# Editing an antibody Fv against a Gelderlandvirus DUF1292 domain-containing protein

The target was the DUF1292 domain-containing protein from Gelderlandvirus: MTVMNFKGVGREATVIDTSFDEISVLNLDVIEHDYQGQNYELVSIIRKDADGNTEISLMKAEAEKLRDYLNVVLPTMKGNE

The starting Fv, numbered sequentially along each chain: VH: QVQLQESGPGLVKPSETLSLTCTVSGGSISSERDFWTWIRQSPGKGLEWIGHIHHSGKTSYNPSLKSRLTISIDTSKTQFSLKLSSVTAADTAIYYCVRDDIVIALDIWGQGTMVTVSS VL: DIQMTQSPSSLSASVGDRVTITCQASQDLSNFLNWYQQKPGKAPKLLIYDSKKLQTGVPSRFSGSGSGTDFTFTISSLQPEDIATYFCQHIKIKPGAFGGGTKVEIK

Predicted starting complex, target first:
């Protein structure tokens, strides 16, 4: 069972999934990053589960490619039926 | 409000088994988000994560204690428990049961119970 | 294993002072670090999770910052009720190790 909970403030969202008798959390946000005097915004993807936590940060262009990829593949995927 | 309360003997002899129970009240022990956790605190080692159990029965243990450690859950009694075998003076500590909310962290703590390992 | 180095081990400050405590990790934690307060004779209390998220009911004078290996906890204006020991804990992987603690006293 998948439970989705989007916070209505800012750009953060949290998704909770309980499929396969295991819980996982997907937290999505936009974060600031300073590099060589430049301020960038990154998409932060966090996954939490029973064993630990993982974060991936994407540049905007990388996030756009991910969006495009997901739009192509998701209609063809088996899943949440 | 969810409350956690530790119970068990405060004095344990060396080489015997330390056994504690945590009673959960004011809420469900079967929440999917919650990992029911044991943590101890001693002057020598500070705060130390011992292990946790999910209501499904799945456990995770600190490798340093794993060979001596069993954590179990009884959802019908709204309790989870700790057994630590072959104790020594190094196991003397305050033992806390704690709710670990997977989204947040260790957000609800019991008051703690002192366990002394002594002849 | 991920080691946590917390400093200082103790400090004294006046009411109204800005207090800063640091934790360093031996490995990259991303933002997976929490801060706890423990008053004498009491269980720890969660103040900040995931480096900078304030727990519900925690006063805004408490804040956290940092990512990767270096993390900072700040009390913007020390109050008498903030006398406590403060701990960091990583949650990158289990077991989540705690820092050694920082005892905060009023001068």
């Amino acid at each position: 069972m998948t439970v989705m909970n989007f916070k209505g403030v800012g750009r953060e969202a949290t998704v909770i999934d309980t499929s396969f008798d295991e819980i996982s959390v997907l937290n999505l946000d936009v974060i600031e990053h300073d590099y060589q005097g430049q301020n960038y915004e990154l998409v932060s993807i966090i996954r939490k589960d029973a064993d630990g936590n993982t974060e991936i940060s994407l540049m905007k262009a990388e996030a756009e490619k991910l969006r495009d990829y997901l739009n192509v593949v998701l209609p063809t995927m088996k899943g949440n039926e | 409000q969810v409350q956690l309360q530790e119970s068990g003997p405060g004095l344990v002899k060396p080489s015997e088994t330390l056994s504690l129970t945590c009673t959960v009240s004011g809420g469900s022990i079967s929440s999917e988000r919650d990992f029911w956790t044991w943590i101890r605190q001693s002057p020598g080692k500070g705060l130390e994560w011992i292990g946790h159990i999910h209501h499904s029965g799945k456990t995770s243990y600190n490798p340093s204690l794993k060979s001596r450690l069993t954590i179990s859950i009884d959802t019908s009694k709204t309790q989870f428990s700790l057994k630590l075998s072959s104790v020594t003076a190094a196991d003397t500590a305050i033992y806390y049961c704690v709710r670990d909310d997977i989204v947040i962290a260790l957000d609800i703590w019991g008051q703690g119970t002192m366990v002394t390992v002594s002849s | 294993d991920i080691q946590m180095t917390q400093s200082p081990s103790s400090l004294s400050a006046s009411v109204g002072d800005r207090v800063t405590i640091t934790c360093q990790a031996s490995q990259d934690l991303s933002n997976f670090l929490n801060w706890y307060q423990q008053k004498p004779g009491k269980a720890p209390k969660l103040l900040i999770y995931d480096s900078k998220k304030l727990q519900t009911g925690v006063p805004s004078r408490f804040s956290g910052s940092g990512s990767g290996t270096d993390f900072t906890f700040t009390i913007s204006s020390l109050q008498p009720e903030d006398i406590a020991t403060y701990f960091c804990q990583h949650i990158k992987i289990k077991p989540g190790a705690f820092g050694g603690g920082t005892k905060v006293e009023i001068k």

All structures and outcomes here are computational, with each verdict coming from a model's prediction and none from an assay.

## Step 1: light N31K/F32Y

In CDR-L1, light Asn31 grazed target Ile46, while light Phe32 lay against target Ile46, Asn53, Thr54 and Glu55. With lysine and tyrosine in their places, the design ranked far worse than the start. The model could not place it reliably, leaving no contacts to explain the drop.

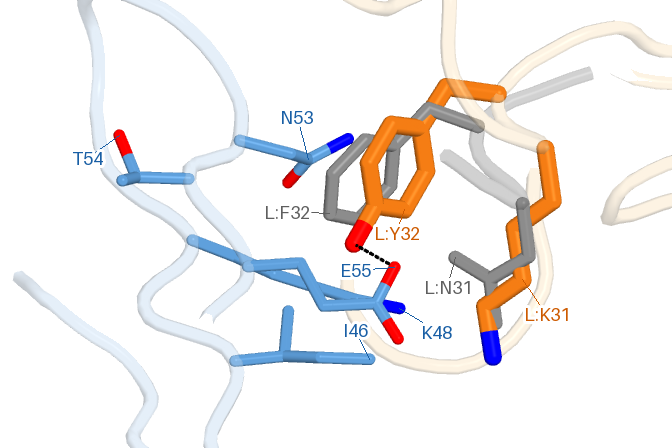
Light N31K/F32Y near target Ile46, Lys48 and Asn53 to Glu55, with old side chains gray, new ones orange and target residues blue. In every panel, a dashed line is a polar contact in that particular model; the discussion ignores those that don't recur across predictions.

## Step 2: heavy R33V, light F32Y

Heavy Arg33 in CDR-H1, which rested on target Ile16 and Ile23, became valine, and light Phe32 again became tyrosine. This design was much less likely to bind, by the model, and its pose was uncertain. The shared tyrosine is the natural suspect, perhaps because its hydroxyl did not fit the site, but it was never tested alone.

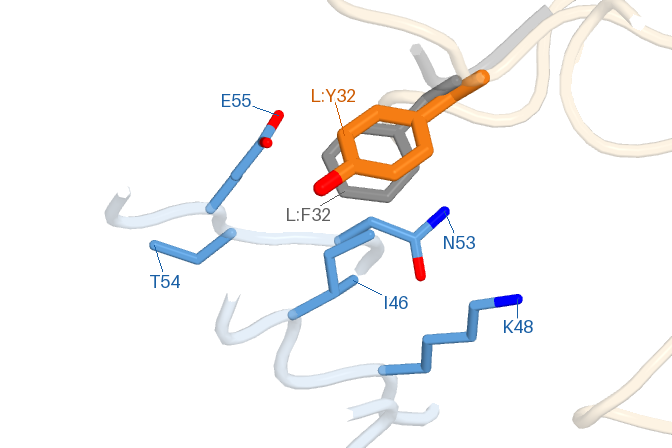
Light F32Y beside target Ile46, Lys48 and Asn53 to Glu55.

## Step 3: light I91L/K92G

Light Ile91 and Lys92 in CDR-L3 both hydrogen-bonded to target Asn53 through their backbones. The leucine and glycine version ranked worse, with no dependable pose. Backbone bonds rely on loop shape, which a flexible glycine or a differently branched side chain may have disturbed.

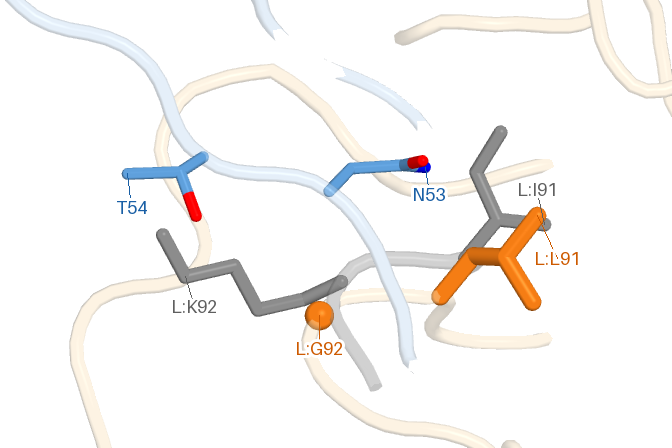
Light I91L/K92G with target Asn53 and Thr54.

## Step 4: light D50P/I91L

Light Asp50 in CDR-L2, which formed a salt bridge with target Lys48, became proline, and leucine again replaced light Ile91 beside target Asn53. The design ranked worse and had no trustworthy placement. Proline cannot form that salt bridge, though the leucine may also have contributed.

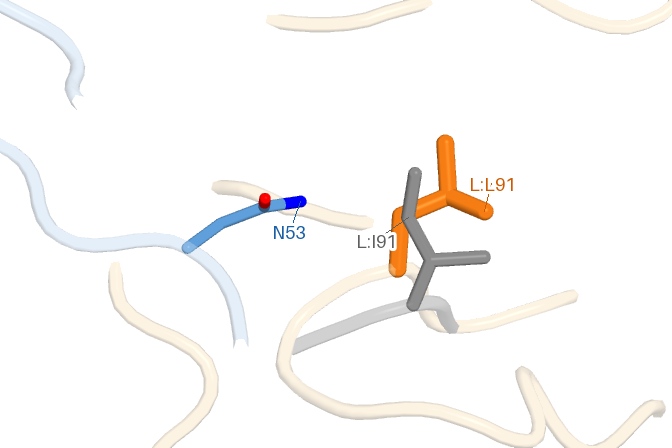
Light I91L next to target Asn53.

## Step 5: heavy H54Y, light I91T

Heavy His54 in CDR-H2 only brushed target Ile23, and light Ile91 held target Asn53 through its backbone. With tyrosine and threonine, the design was more likely to bind, by the model, and became the running best.

Heavy Tyr54 packed against target Glu22 and Ile23, and heavy Lys58 also settled against Glu22. Light Thr91 kept the backbone bond to Asn53 and added another hydrogen bond to it. Both the larger ring and the small hydroxyl side chain plausibly helped.

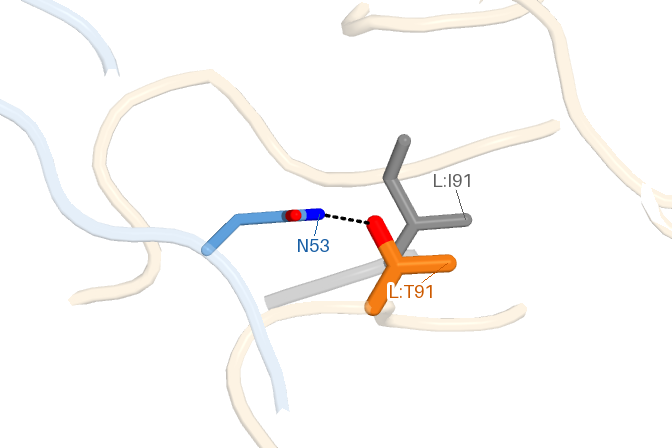
Light I91T next to target Asn53.

## Step 6: light F32T/T91Y

Threonine replaced light Phe32, which spanned target Ile46 and Asn53 to Glu55, and tyrosine replaced light Thr91, the partner of target Asn53. The pair ranked worse than the running best.

Light Thr32 reached only Asn53, and light Tyr91 kept just the backbone bond. Heavy Lys58 lost its packing on target Glu22, and light Lys53 came near the like-charged target Lys7. A ring at 91 apparently could not make up for these losses.

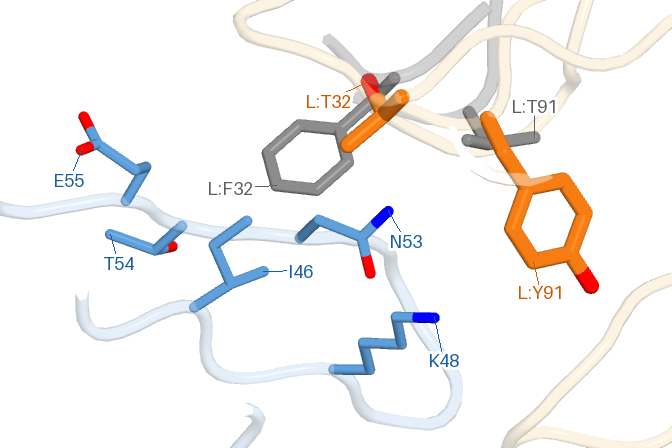
Light F32T/T91Y with target Ile46, Lys48 and Asn53 to Glu55.

## Step 7: heavy I102N, light K94R

Heavy Ile102 in CDR-H3 nestled among target Ile23, Val25, Lys48 and Asp49, while light Lys94 hydrogen-bonded to the backbone of target Ala50 and Asp51. Asparagine and arginine left the design far less likely to bind, by the model. No reliable pose emerged. A polar amide probably suited the greasy Ile23 and Val25 patch poorly, although the arginine's effect cannot be separated.

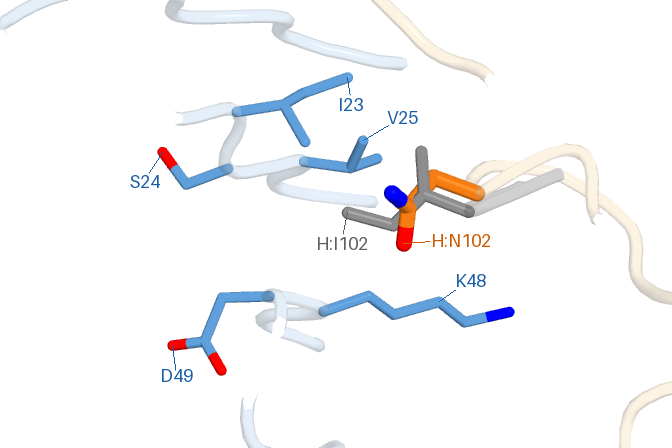
Heavy I102N among target Ile23 to Val25, Lys48 and Asp49.

## Step 8: light F32N/K92T

Light Phe32, lying across target Ile46 and Asn53 to Glu55, became asparagine, and light Lys92, backbone-bonded to Asn53, became threonine. The result ranked worse.

Light Asn32 hydrogen-bonded to Asn53 but gave up the ring's other contacts. Light Thr92 kept its backbone bond, and light Thr91 gained one to Asn53's backbone. Heavy Lys58 lost its packing on target Glu22, and light Lys94 its bond to target Ala50. The new hydrogen bonds seemingly did not repay the lost contacts.

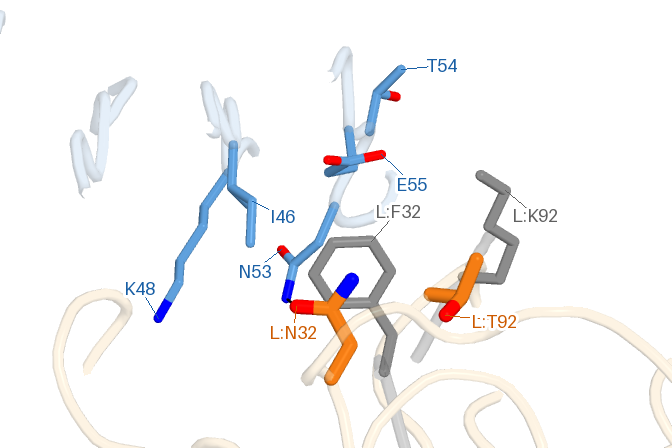
Light F32N/K92T with target Ile46, Lys48 and Asn53 to Glu55.

## Step 9: heavy K58F, light K92Y

Heavy Lys58 in CDR-H2 packed against target Glu22 and formed a salt bridge with it, while light Lys92 paired with target Asn53's backbone. With phenylalanine and tyrosine, the design was less likely to bind, by the model.

Light Tyr92 preserved the backbone bond, and light Ser30 gained a hydrogen bond to target Glu55. Heavy Phe58 still touched Glu22 but had no charge to offer, a likely cost beside this acidic loop.

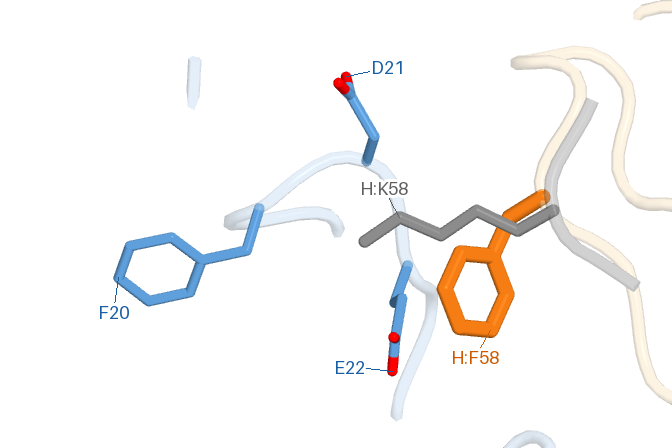
Heavy K58F beside target Phe20, Asp21 and Glu22.

## Step 10: light F32N/K92Y

Asparagine again replaced light Phe32 on the target Ile46 patch, now with tyrosine for light Lys92 beside target Asn53. This combination ranked worse.

Light Asn32 engaged only Asn53, light Tyr92 held the backbone bond, and light Lys94 lost its bond to target Ala50. The similar result with two different partners pointed toward the missing phenylalanine.

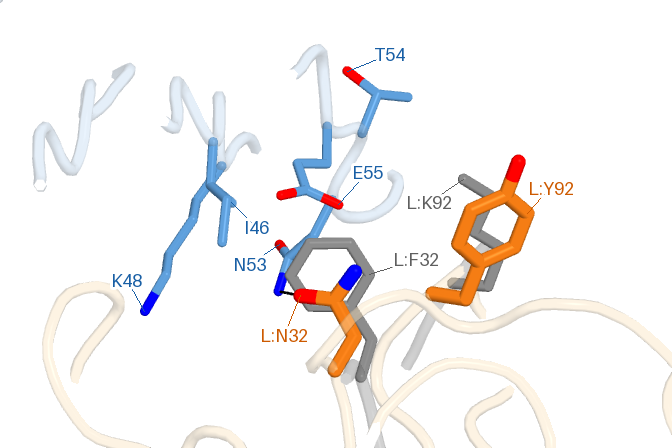
Light F32N/K92Y with target Ile46, Lys48 and Asn53 to Glu55.

## Step 11: light S30K/F32T

Light Ser30, resting on target Glu55, became lysine, and light Phe32, which shared that contact, became threonine. By the model, binding was less likely.

Light Lys30 touched Glu55 without forming a salt bridge, light Thr32 met only target Asn53, and heavy Lys58 lost its packing on target Glu22. Again, a small side chain seemed unable to cover the ring's patch.

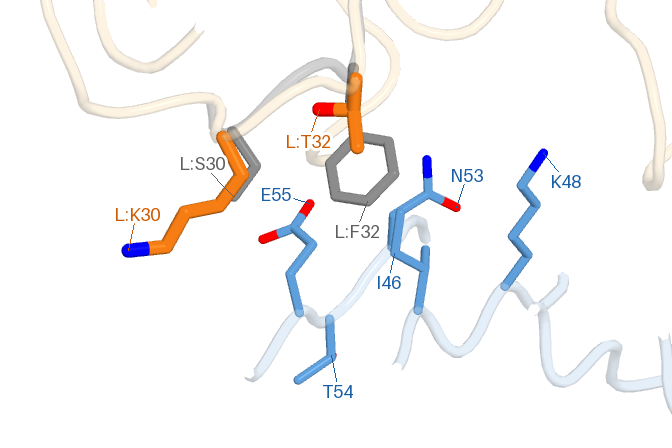
Light S30K/F32T with target Ile46, Lys48 and Asn53 to Glu55.

## Step 12: heavy F35W/S60K

Heavy Phe35 in CDR-H1 sat against target Ile23 and Ala50, and heavy Ser60 in CDR-H2 skimmed target Asp51. The tryptophan and lysine version ranked better and became the running best.

Heavy Trp35 kept both contacts, reached target Asp49 and hydrogen-bonded to target Glu22, as an indole NH can and phenylalanine cannot. Heavy Lys60 touched Ala50 and formed a salt bridge with Asp51. Heavy Lys58 gained target Asp21, heavy Ile102 traded Asp49 for target Ser24, and light Lys94 lost its Ala50 bond. Both edits gave acidic target residues a partner, which probably explains the gain.

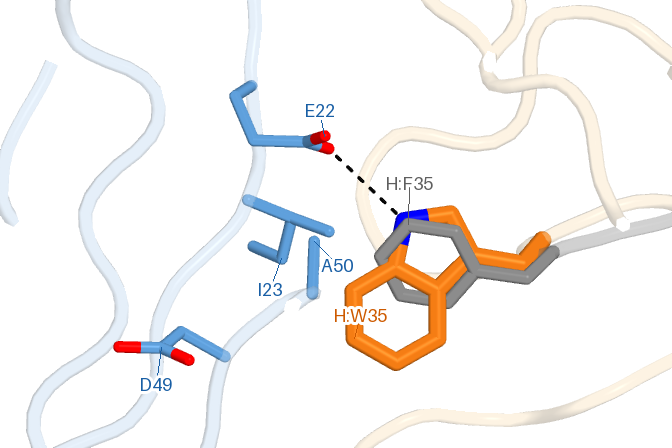
Heavy F35W among target Glu22, Ile23, Asp49 and Ala50.

## Step 13: heavy R33K/S56K

Heavy Arg33 by now only grazed target Ile23, while heavy Ser56 touched target Asp21 and hydrogen-bonded to its backbone. With lysine at both, the design ranked about the same, and the running best stood.

Heavy Lys33 faintly touched target Ile16 and Ile23. Heavy Lys56 stayed against Asp21 but lost the hydrogen bond and made no salt bridge. Merely placing a positive charge near an acid was apparently not enough.

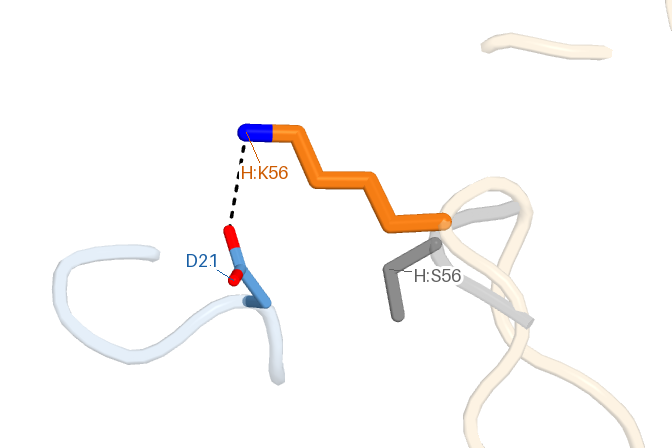
Heavy S56K beside target Asp21.

## Step 14: light S30T/N31L

Light Ser30 brushed target Glu55, and light Asn31 had no consistent target contact. Threonine and leucine left the predicted chance of binding essentially unchanged, and neither was kept.

Light Thr30 remained peripheral, light Leu31 packed against target Ile46 and Glu55, and light Lys92 gained a hydrogen bond to target Asn53's backbone. The contacts do not explain why these additions brought no gain.

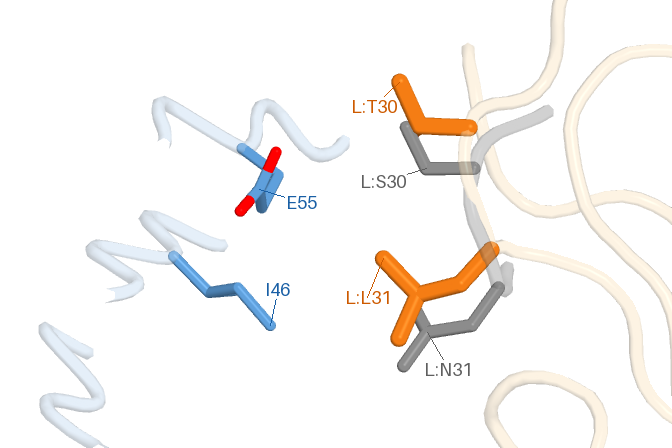
Light S30T/N31L near target Ile46 and Glu55.

## Step 15: heavy Y54H, light N31G

Heavy Tyr54, now covering target Asp21, Glu22 and Ile23, reverted to histidine, and the unengaged light Asn31 became glycine. The design ranked worse.

Heavy His54 only skimmed Asp21 and Ile23, and light Gly31 grazed target Glu55. The lost packing supported a role for tyrosine in step 5, though glycine may also have loosened CDR-L1.

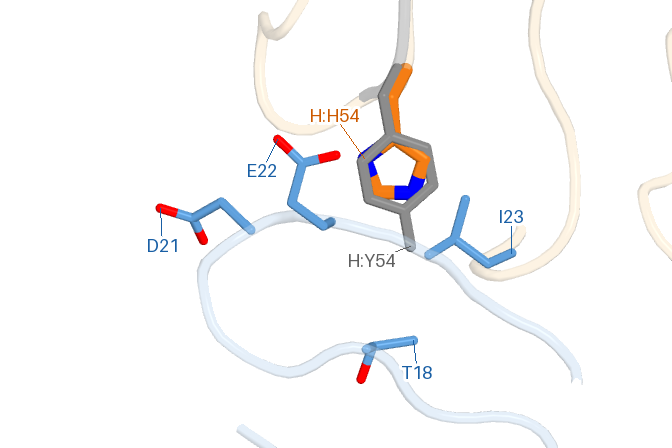
Heavy Y54H near target Thr18 and Asp21 to Ile23.

## Step 16: heavy E32I/R33F

In CDR-H1, heavy Glu32 leaned on target Thr18, and heavy Arg33 had only its faint contact with target Ile23. With isoleucine and phenylalanine, the design was more likely to bind, by the model, and became the running best.

Heavy Ile32 kept the Thr18 contact and heavy Phe33 packed against target Ile16, while heavy Lys60 slipped off target Ala50. Nonpolar side chains probably matched this uncharged patch better, though neither edit was tested alone.

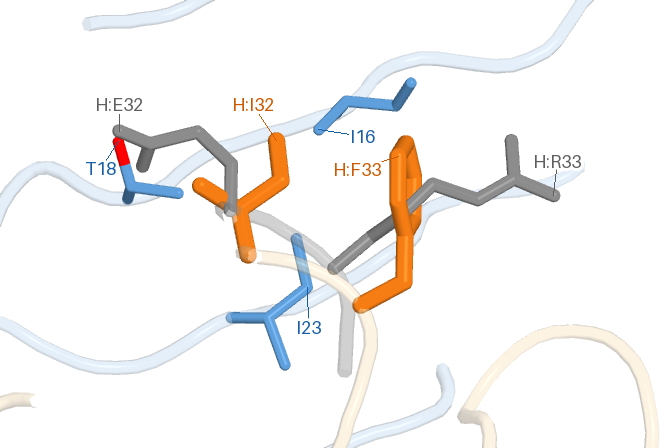
Heavy E32I/R33F with target Ile16, Thr18 and Ile23.

## The final design and what the target wants

The best design overall carried heavy E32I/R33F/F35W/H54Y/S60K and light I91T. It ranked far better than the start, with a confidently predicted interface.

Its sequence: VH: QVQLQESGPGLVKPSETLSLTCTVSGGSISSIFDWWTWIRQSPGKGLEWIGHIYHSGKTKYNPSLKSRLTISIDTSKTQFSLKLSSVTAADTAIYYCVRDDIVIALDIWGQGTMVTVSS VL: DIQMTQSPSSLSASVGDRVTITCQASQDLSNFLNWYQQKPGKAPKLLIYDSKKLQTGVPSRFSGSGSGTDFTFTISSLQPEDIATYFCQHTKIKPGAFGGGTKVEIK

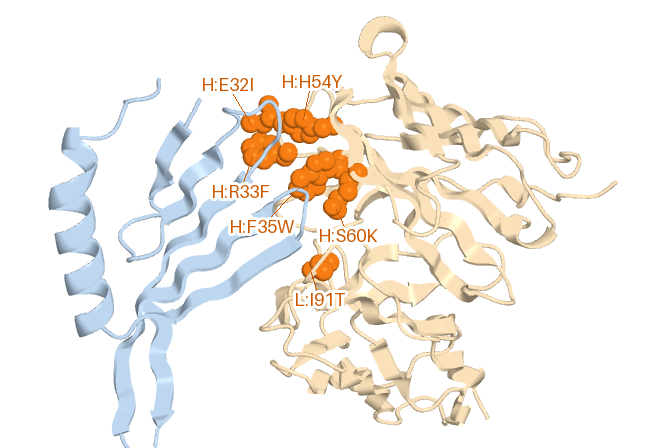
The whole final complex, with the target pale blue, the binder pale orange and side chains that differ from the start as orange spheres.

The predictions favored nonpolar side chains on the target's hydrophobic patches: heavy Ile32 and Phe33 on target Thr18 and Ile16, heavy Ile102 on target Ile23 and Val25, and light Phe32 across target Ile46 and Asn53 to Glu55. Along the target's acidic loops, they favored large polar aromatics at heavy 35 and 54, and lysines at heavy 58 and 60 facing target Asp21, Glu22 and Asp51. The best design also paired light Asp50 with target Lys48, light Thr91 with target Asn53, and the backbones of light 92 and 94 with target Asn53 and Asp51.

The predictions argued most consistently against replacing light Phe32, whether with something small and polar or with tyrosine. They also disfavored designs with a polar residue at heavy 102, no charge at heavy 58 or light 50, histidine at heavy 54, leucine or tyrosine at light 91, or glycine at light 92. Because every step paired two edits, each single-position preference remains an inference.